Target, a DUF1878 family protein from Bacillaceae (possibly a single domain of it): MEAIHKRLDKIEFHMRLLAKMKEEGEYPFYRMVIEQGLTEEELIEVYKLCAEVNKKMHEQVEEGLLSRSSLLTHFVGMLNIKLDPLSTIRAIQAQEKLYQELMETLLKVSPYR

Starting antibody Fv: VH: QVQLQESGPGLVKPSETLSLTCTVSGFIVSKYNWHWVRQAPGKGLEWLGVIDTSGSTSYNTPFTSRLTISVDTSKNQFSLKLSSVTAADTAVYYCARQYYRAFDHWGQGTLVTVSS VL: EIVLTQSPDFQSVTPKEKVTITCRASQSVFLFLHWYQQKPDQSPKLLIKHINILESGIPSRFSGSGSGTDFTLTINSLEAEDAATYYCQQFNRLPVTFGQGTKLEIK

Backbone model:
């Protein structure tokens, strides 16, 4: 029976090898999650935020009053504090088809800088 | 009306643990992120750490080995423990609420003096 | 760690004059640059959030501007009650950091 510390060491080594094998552009958001040390629960909460703001965006469009700046402020203000907001928007846009329109909308009003 | 109130001993001996509690009214403590900030006499503001809505903590680098932030949802409070204190830890300690990545509410502050 | 450098450290100012305080970040802070006022023996008070949004209850003589790494707090007509220390803060990335402070006194 392999000691728990040796199993963890092997898992960590395999995770480093997997990270080297993947191009950063394929899973840019998951790479941020790993690098910033987010837990599974924290990742779930980021996706819940995406779904909430996405729902708000579609409701505003249906009502004929889209407010991109209010959506941006809410998303980035509520985003997990381990994540850089602008980098996260770009990473989710590149990785998650479901939220491409949302992230594009947020980028249209994001301050350049 | 929202209020944050720090409480705890004002005097702590060197090498002991500094323990503070922030009592929150007007907000549910489990719905926001909560911060501790300190200010040594005559000095600037120093961020200590945060506890988020999931119970996950992040600490400023100098404090990672000595600082613990926790939440008690039943009392609507969050707490700070700083172990192995020295005179350099003498400061006014503030609790603060995070809202949209700003600190919109602060406690009154409590002076903690580390002295033998 | 993002270092914030304020200028000046200290300024003595005549009432009704315009005051400008600058904050320079060592790297971009996006929109998460805030300004706090701290009067003697009081806790900090949020003045301006997200670069240029005035907090509720703050007089309109206060304003903020800037982008990226260079930011400014302006007090357009200084009142005696504005004598305080002012801090900029970034929360784009952890650790949260503050400028060293700018102390304003009334002549």
């Amino acid at each position: 029976m392999e000691a728990i510390h040796k199993r963890l060491d092997k898992i960590e080594f395999h995770m480093r090898l997997l990270a080297k094998m993947k191009e950063e552009g394929e899973y840019p958001f998951y790479r941020m999650v790993i690098e910033q040390g987010l837990t599974e629960e924290e990742l779930i909460e980021v996706y819940k935020l995406c779904a909430e703001v996405n729902k708000k965006m579609h409701e505003q469009v249906e009502e004929g009053l889209l407010s991109r700046s209010s959506l941006l402020t809410h998303f980035v203000g509520m985003l997990n504090i381990k994540l850089d907001p602008l980098s996260t928007i770009r990473a989710i846009q590149a990785q998650e088809k479901l939220y491409q329109e949302l992230m594009e909308t947020l980028l249209k009003v994001s301050p350049y800088r | 009306q929202v209020q944050l109130q720090e409480s705890g001993p004002g005097l702590v001996k060197p090498s002991e643990t500094l323990s503070l509690t922030c009592t929150v009214s007007g907000f549910i403590v489990s719905k926001y992120n909560w911060h501790w900030v300190r200010q040594a006499p005559g000095k600037g503001l120093e961020w200590l750490g945060v506890i988020d809505t999931s119970g996950s903590t992040s600490y400023n680098t100098p404090f990672t080995s000595r600082l613990t932030i926790s939440v008690d949802t039943s009392k609507n409070q969050f707490s700070l423990k700083l172990s192995s204190v020295t005179a350099a830890d003498t400061a006014v300690y503030y609790c603060a609420r995070q809202y949209y990545r700003a600190f919109d509410h602060w406690g009154q502050g409590t002076l903690v003096t580390v002295s033998s | 760690e993002i270092v914030l450098t304020q200028s000046p450290d200290f300024q003595s100012v005549t009432p009704k004059e315009k005051v400008t305080i600058t904050c320079r970040a060592s790297q971009s802070v996006f929109l998460f640059l805030h300004w706090y006022q701290q009067k003697p023996d009081q806790s900090p008070k949020l003045l301006i959030k997200h670069i240029n949004i005035l907090e509720s209850g703050i007089p309109s003589r206060f304003s903020g501007s800037g982008s990226g790494t260079d930011f400014t707090l302006t007090i357009n007509s200084l009142e005696a009650e504005d004598a305080a220390t002012y801090y900029c803060q970034q929360f784009n990335r952890l650790p949260v950091t503050f400028g060293q402070g700018t102390k304003l006194e009334i002549k």

Binder residues carry H: or L: for the heavy or light chain and are numbered sequentially along each chain. Target residues have no prefix. All structures and binding effects here are a model's plausible estimates, and none was measured.

The site centred on the helix containing T73 to M78 and the following loop, L79 to D84. At the start, H:Y100 lay against the helix, H:R101 bonded to the loop's backbone, and H:V50, L:F91 and L:L94 surrounded I81. L:F30 covered a nonpolar patch around V76, P85 and L86, L:R93 formed a salt bridge with D84, and CDR-H2 faced E42 and K82. Each step modified the incumbent, meaning the best design so far.

## Step 1

H:S54->R + L:F91->E changed a CDR-H2 serine that grazed E42 and a CDR-L3 phenylalanine resting on I81. Predicted affinity fell sharply, and the start remained the incumbent. The model could not place the variant reliably. A charge against nonpolar I81 was a plausible cause, though the two mutations were not separated.

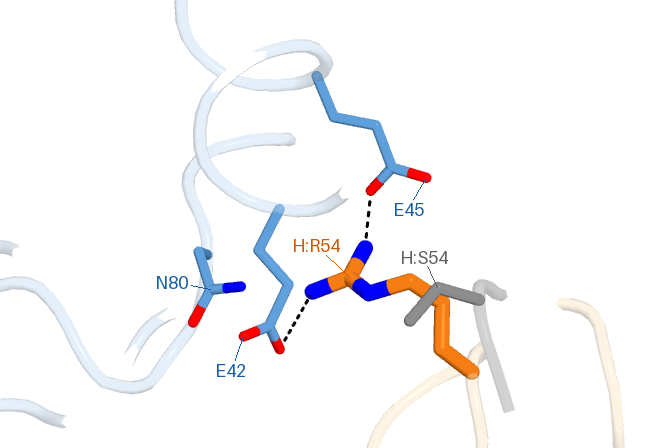
H:S54->R near E42, E45 and N80, with the old side chain gray, the new one orange and target residues blue. Dashes in these pictures mark polar contacts in a single prediction; the text counts only contacts that most of the models share.

## Step 2

In H:D52->T + H:R101->M, the aspartate had sat near the like-charged E42. The CDR-H3 arginine had hydrogen-bonded to the backbone of N80 and L83 while touching I81 and P85. The pair came out far behind in the prediction and was dropped. No dependable binding geometry emerged, perhaps because methionine cannot supply arginine's hydrogen bonds.

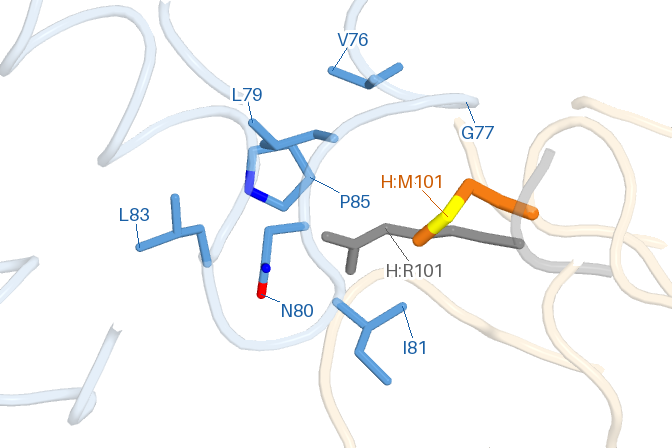
H:R101->M beside N80, I81, L83 and P85.

## Step 3

H:S54->D + H:Q98->N + L:F30->I altered two residues in marginal contact, with E42 and I81 respectively, and the CDR-L1 ring covering V76, P85, L86, S110 and P111. This variant was expected to be a much weaker binder and was discarded. Its placement was uncertain, but losing the ring or putting an acid near E42 could each have hurt.

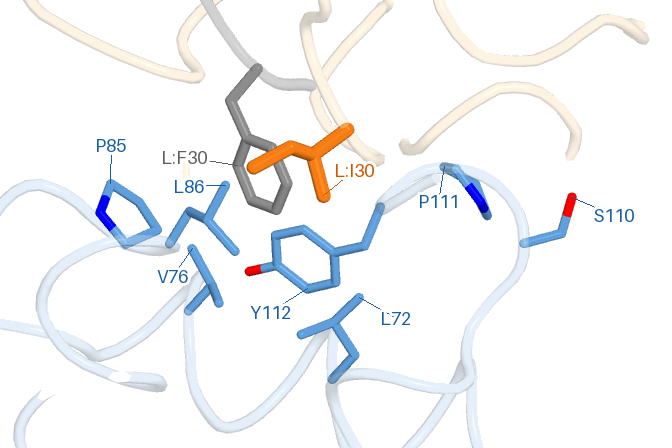
L:F30->I among V76, P85, L86, S110 and P111.

## Step 4

H:Y100->E + L:F30->L replaced that same ring and the CDR-H3 tyrosine, which lay along T73, H74, G77 and M78 and hydrogen-bonded to H74. The combination was predicted to be strongly deleterious, so the start was kept. There was no trustworthy complex to inspect; removing both aromatics probably cost too much packing.

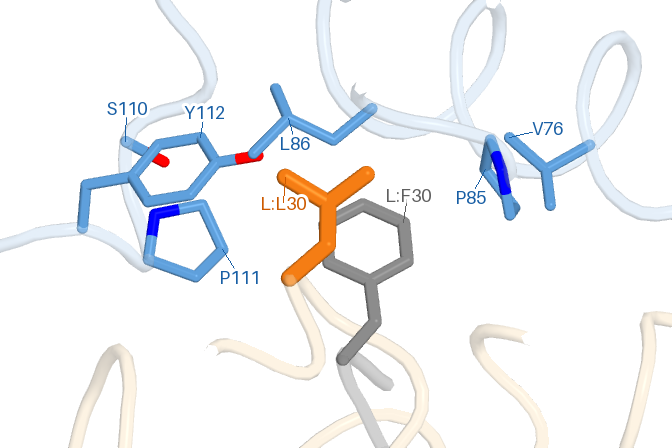
L:F30->L with V76, P85, L86 and S110.

## Step 5

H:D52->Q changed only the CDR-H2 aspartate near E42. Predicted affinity rose greatly, making this the incumbent. The glutamine packed against I81, H:S54 now touched and hydrogen-bonded to E42, and H:R101 added a bond to the V76 backbone. Relief of charge repulsion and the extra packing probably both helped.

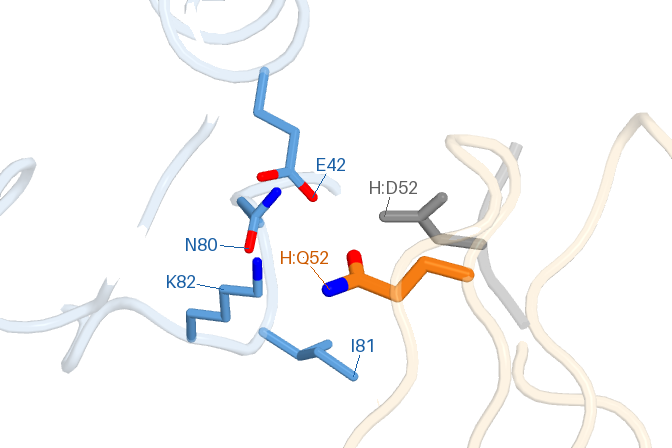
H:D52->Q near E42, I81 and K82.

## Step 6

H:Q52->S shortened the side chain that had just reached I81. It came out far behind in the prediction, and glutamine stayed. Serine made no lasting contact, H:S54 lost its hold on E42, and L:F30 lost S110. Since serine is also uncharged, removing the acid was apparently not enough: the position seemed to need reach as well.

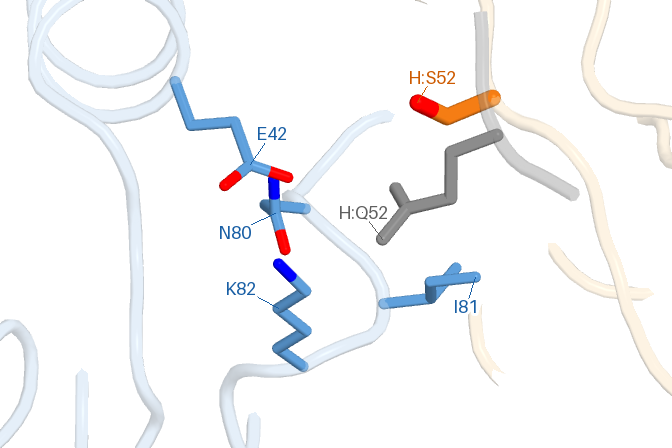
H:Q52->S with E42, I81 and K82.

## Step 7

H:R101->I replaced the arginine that bonded to the backbone of V76, N80 and L83 and leaned on I81 and P85. Predicted affinity decreased steeply, so arginine was retained. The variant had no convincing docked arrangement. A short, branched hydrocarbon presumably could not stand in for a long side chain donating hydrogen bonds to backbone carbonyls.

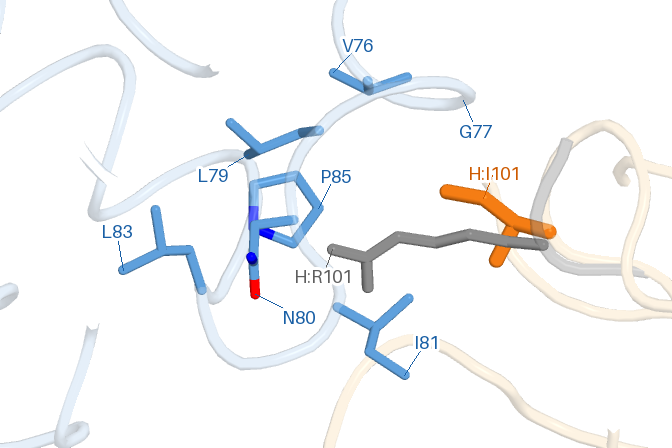
H:R101->I laid onto the earlier design's pose, beside V76, N80, I81, L83 and P85.

## Step 8

H:Q52->M + H:Y100->E + L:F32->L changed the glutamine on I81, the tyrosine on the helix, and a CDR-L1 ring touching V76, G77 and P85. The trio came out ahead in the prediction and became the incumbent.

H:M52 packed against both I81 and K82, whereas H:E100 only brushed G77 and M78, and L:L32 kept just V76. H:R101 gained contact with G77 and a bond to the L79 backbone, and L:L31 reached V76. These gains may have outweighed the lost aromatic contacts, but no single mutation could be credited.

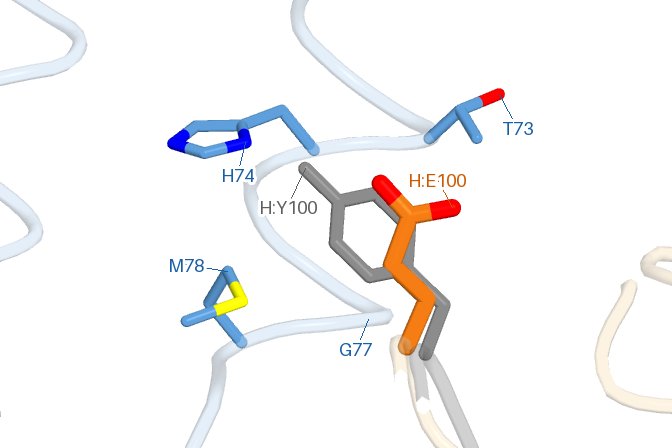
H:Y100->E against T73, H74, G77 and M78.

## Step 9

H:N33->V + H:M52->A + L:F30->I involved a CDR-H1 asparagine at the edge of I81, the methionine on I81 and K82, and the ring whose patch now included L72. Predicted affinity fell heavily, leaving the incumbent unchanged. The model found no reliable fit, possibly because two packing residues shrank at once.

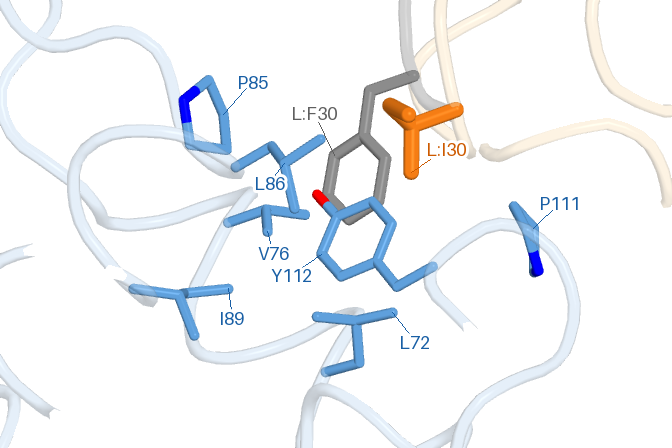
L:F30->I near L72, V76, P85 and L86.

## Step 10

H:E100->Y + L:L31->G restored tyrosine where glutamate skimmed G77 and M78, and removed a leucine lying on L72 and V76. The pair was predicted to be beneficial and was carried forward.

Tyrosine recovered its helix packing and its bond to H74. The backbones of L:G31 and L:F30 hydrogen-bonded to the target's last residue, R113, as did L:H50, and L:L32 reached P85. The ring likely suited the helix better, since G77 leaves room for a flat group, while the new glycine may have made space for R113.

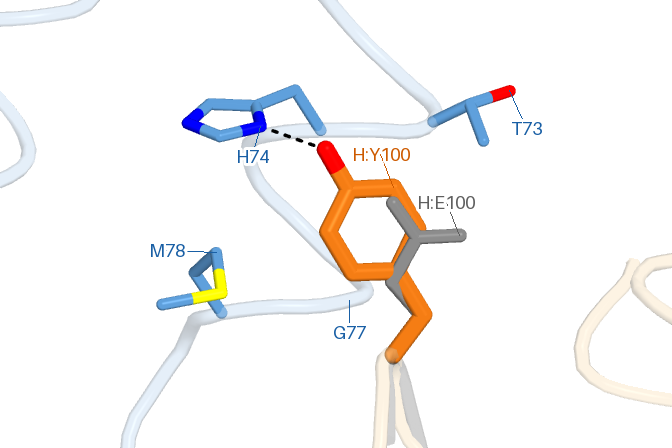
H:E100->Y against T73, H74, G77 and M78.

## Step 11

L:I51->V + L:L94->Y changed a CDR-L2 residue that grazed R113 and a CDR-L3 leucine on I81. The result was expected to be a far weaker binder and was set aside. Valine had no stable contact. The new tyrosine still touched I81, but H:V50 lost I81 and H:Y100 lost T73, suggesting that the larger ring crowded the cluster.

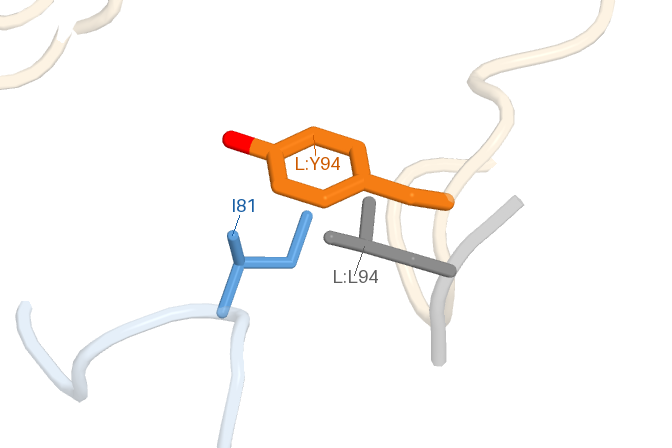
L:L94->Y beside I81.

## Step 12

H:Y100->E + L:F30->L recurred on the newer incumbent, where the tyrosine lined the helix and the phenylalanine spanned L72, V76, P85, L86, I89, S110 and R113. Predicted affinity decreased greatly, and both rings stayed. Glutamate touched only G77, and leucine only P85 and L86. L:G31, L:H50 and L:G68 also lost their bonds to R113, so the rings may have helped position that edge.

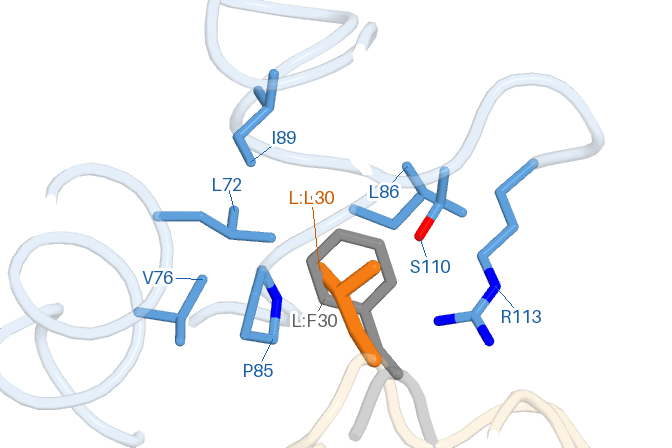
L:F30->L among L72, V76, P85, L86 and R113.

## Step 13

H:M52->Y + L:F30->I exchanged the methionine on I81 and K82 along with the same broadly packed phenylalanine. The variant finished far behind the incumbent in the prediction. Tyrosine kept both contacts and L:N92 gained P85, but H:S54 and H:S56 lost their bonds to E42 and K82. Isoleucine covered only L72, P85 and L86. Either crowding in CDR-H2 or reduced coverage could have been responsible.

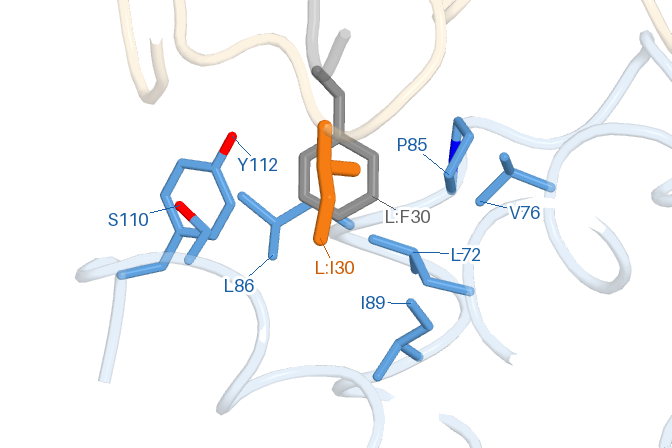
L:F30->I with L72, V76, P85, L86 and I89.

## Step 14

H:S54->N + L:F30->E + L:H50->D replaced the serine bonded to E42, the ring on the nonpolar patch, and a CDR-L2 histidine that touched T73 and bonded to R113. Together they were predicted to be highly deleterious, and none was kept. Asparagine hardly reached E42, glutamate retained only L86, and aspartate had no consistent partner. H:Y100 lost H74 and M78, although L:R93 gained packing on D84. A carboxylate was probably a poor match for the greasy patch.

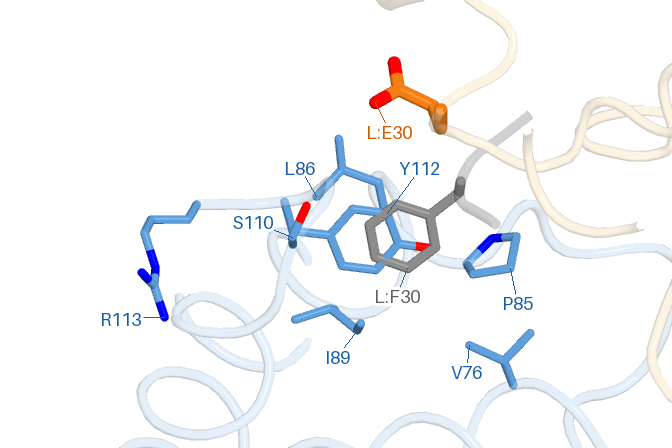
L:F30->E near V76, P85, L86 and R113.

## Step 15

H:M52->L + L:I51->T changed the methionine on I81 and K82 and the isoleucine at the fringe of R113. The pair was predicted to be roughly neutral, so the incumbent stood. Leucine kept I81, threonine made no persistent contact, and L:G31 lost its bond to R113. Another medium-sized nonpolar residue apparently served at H:52.

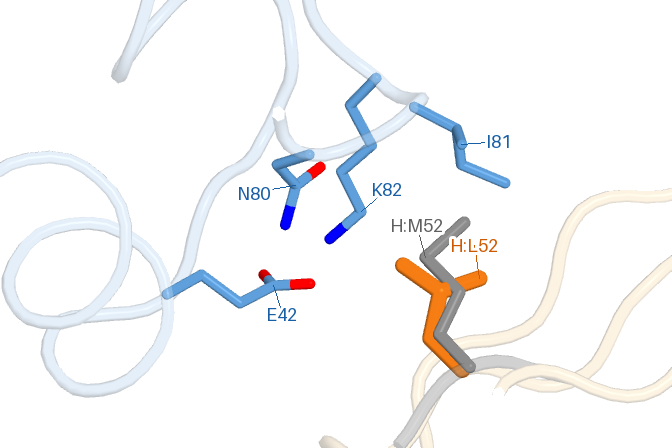
H:M52->L near E42, I81 and K82.

## The resulting design

The best design came from step 10: VH: QVQLQESGPGLVKPSETLSLTCTVSGFIVSKYNWHWVRQAPGKGLEWLGVIMTSGSTSYNTPFTSRLTISVDTSKNQFSLKLSSVTAADTAVYYCARQYYRAFDHWGQGTLVTVSS VL: EIVLTQSPDFQSVTPKEKVTITCRASQSVFGLLHWYQQKPDQSPKLLIKHINILESGIPSRFSGSGSGTDFTLTINSLEAEDAATYYCQQFNRLPVTFGQGTKLEIK

It carried H:D52->M + L:L31->G + L:F32->L and came out far ahead of the start in the prediction, with a confidently modelled interface.

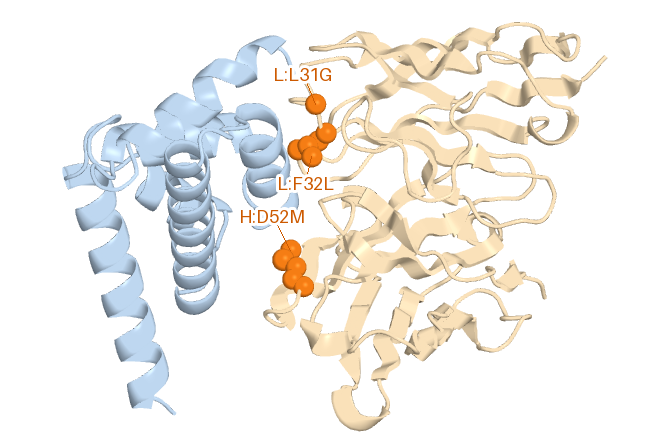
The final complex, with the target pale blue, the binder pale orange and side chains that differ from the start as orange spheres.

## What the target wanted

The predictions favored arginine at H:101 to bond to the target's backbone, and an uncharged side chain at H:52 long enough to reach I81, such as glutamine, methionine or leucine. H:V50, L:F91 and L:L94 completed the nonpolar cluster around I81, flanked by polar contacts from H:S54 to E42, H:S56 to K82 and L:R93 to D84.

They also favored phenylalanine at L:30: every variant lacking it fell far behind, although each carried other mutations. Tyrosine at H:100 along the helix and glycine at L:31 beside R113 were favored as a pair, though the tyrosine was dispensable in one combination.

The clearest things to avoid were aspartate or serine at H:52 and a nonpolar replacement for H:R101. Less directly, the predictions argued against a smaller or charged residue at L:30, a charge at L:91 and extra bulk at L:94.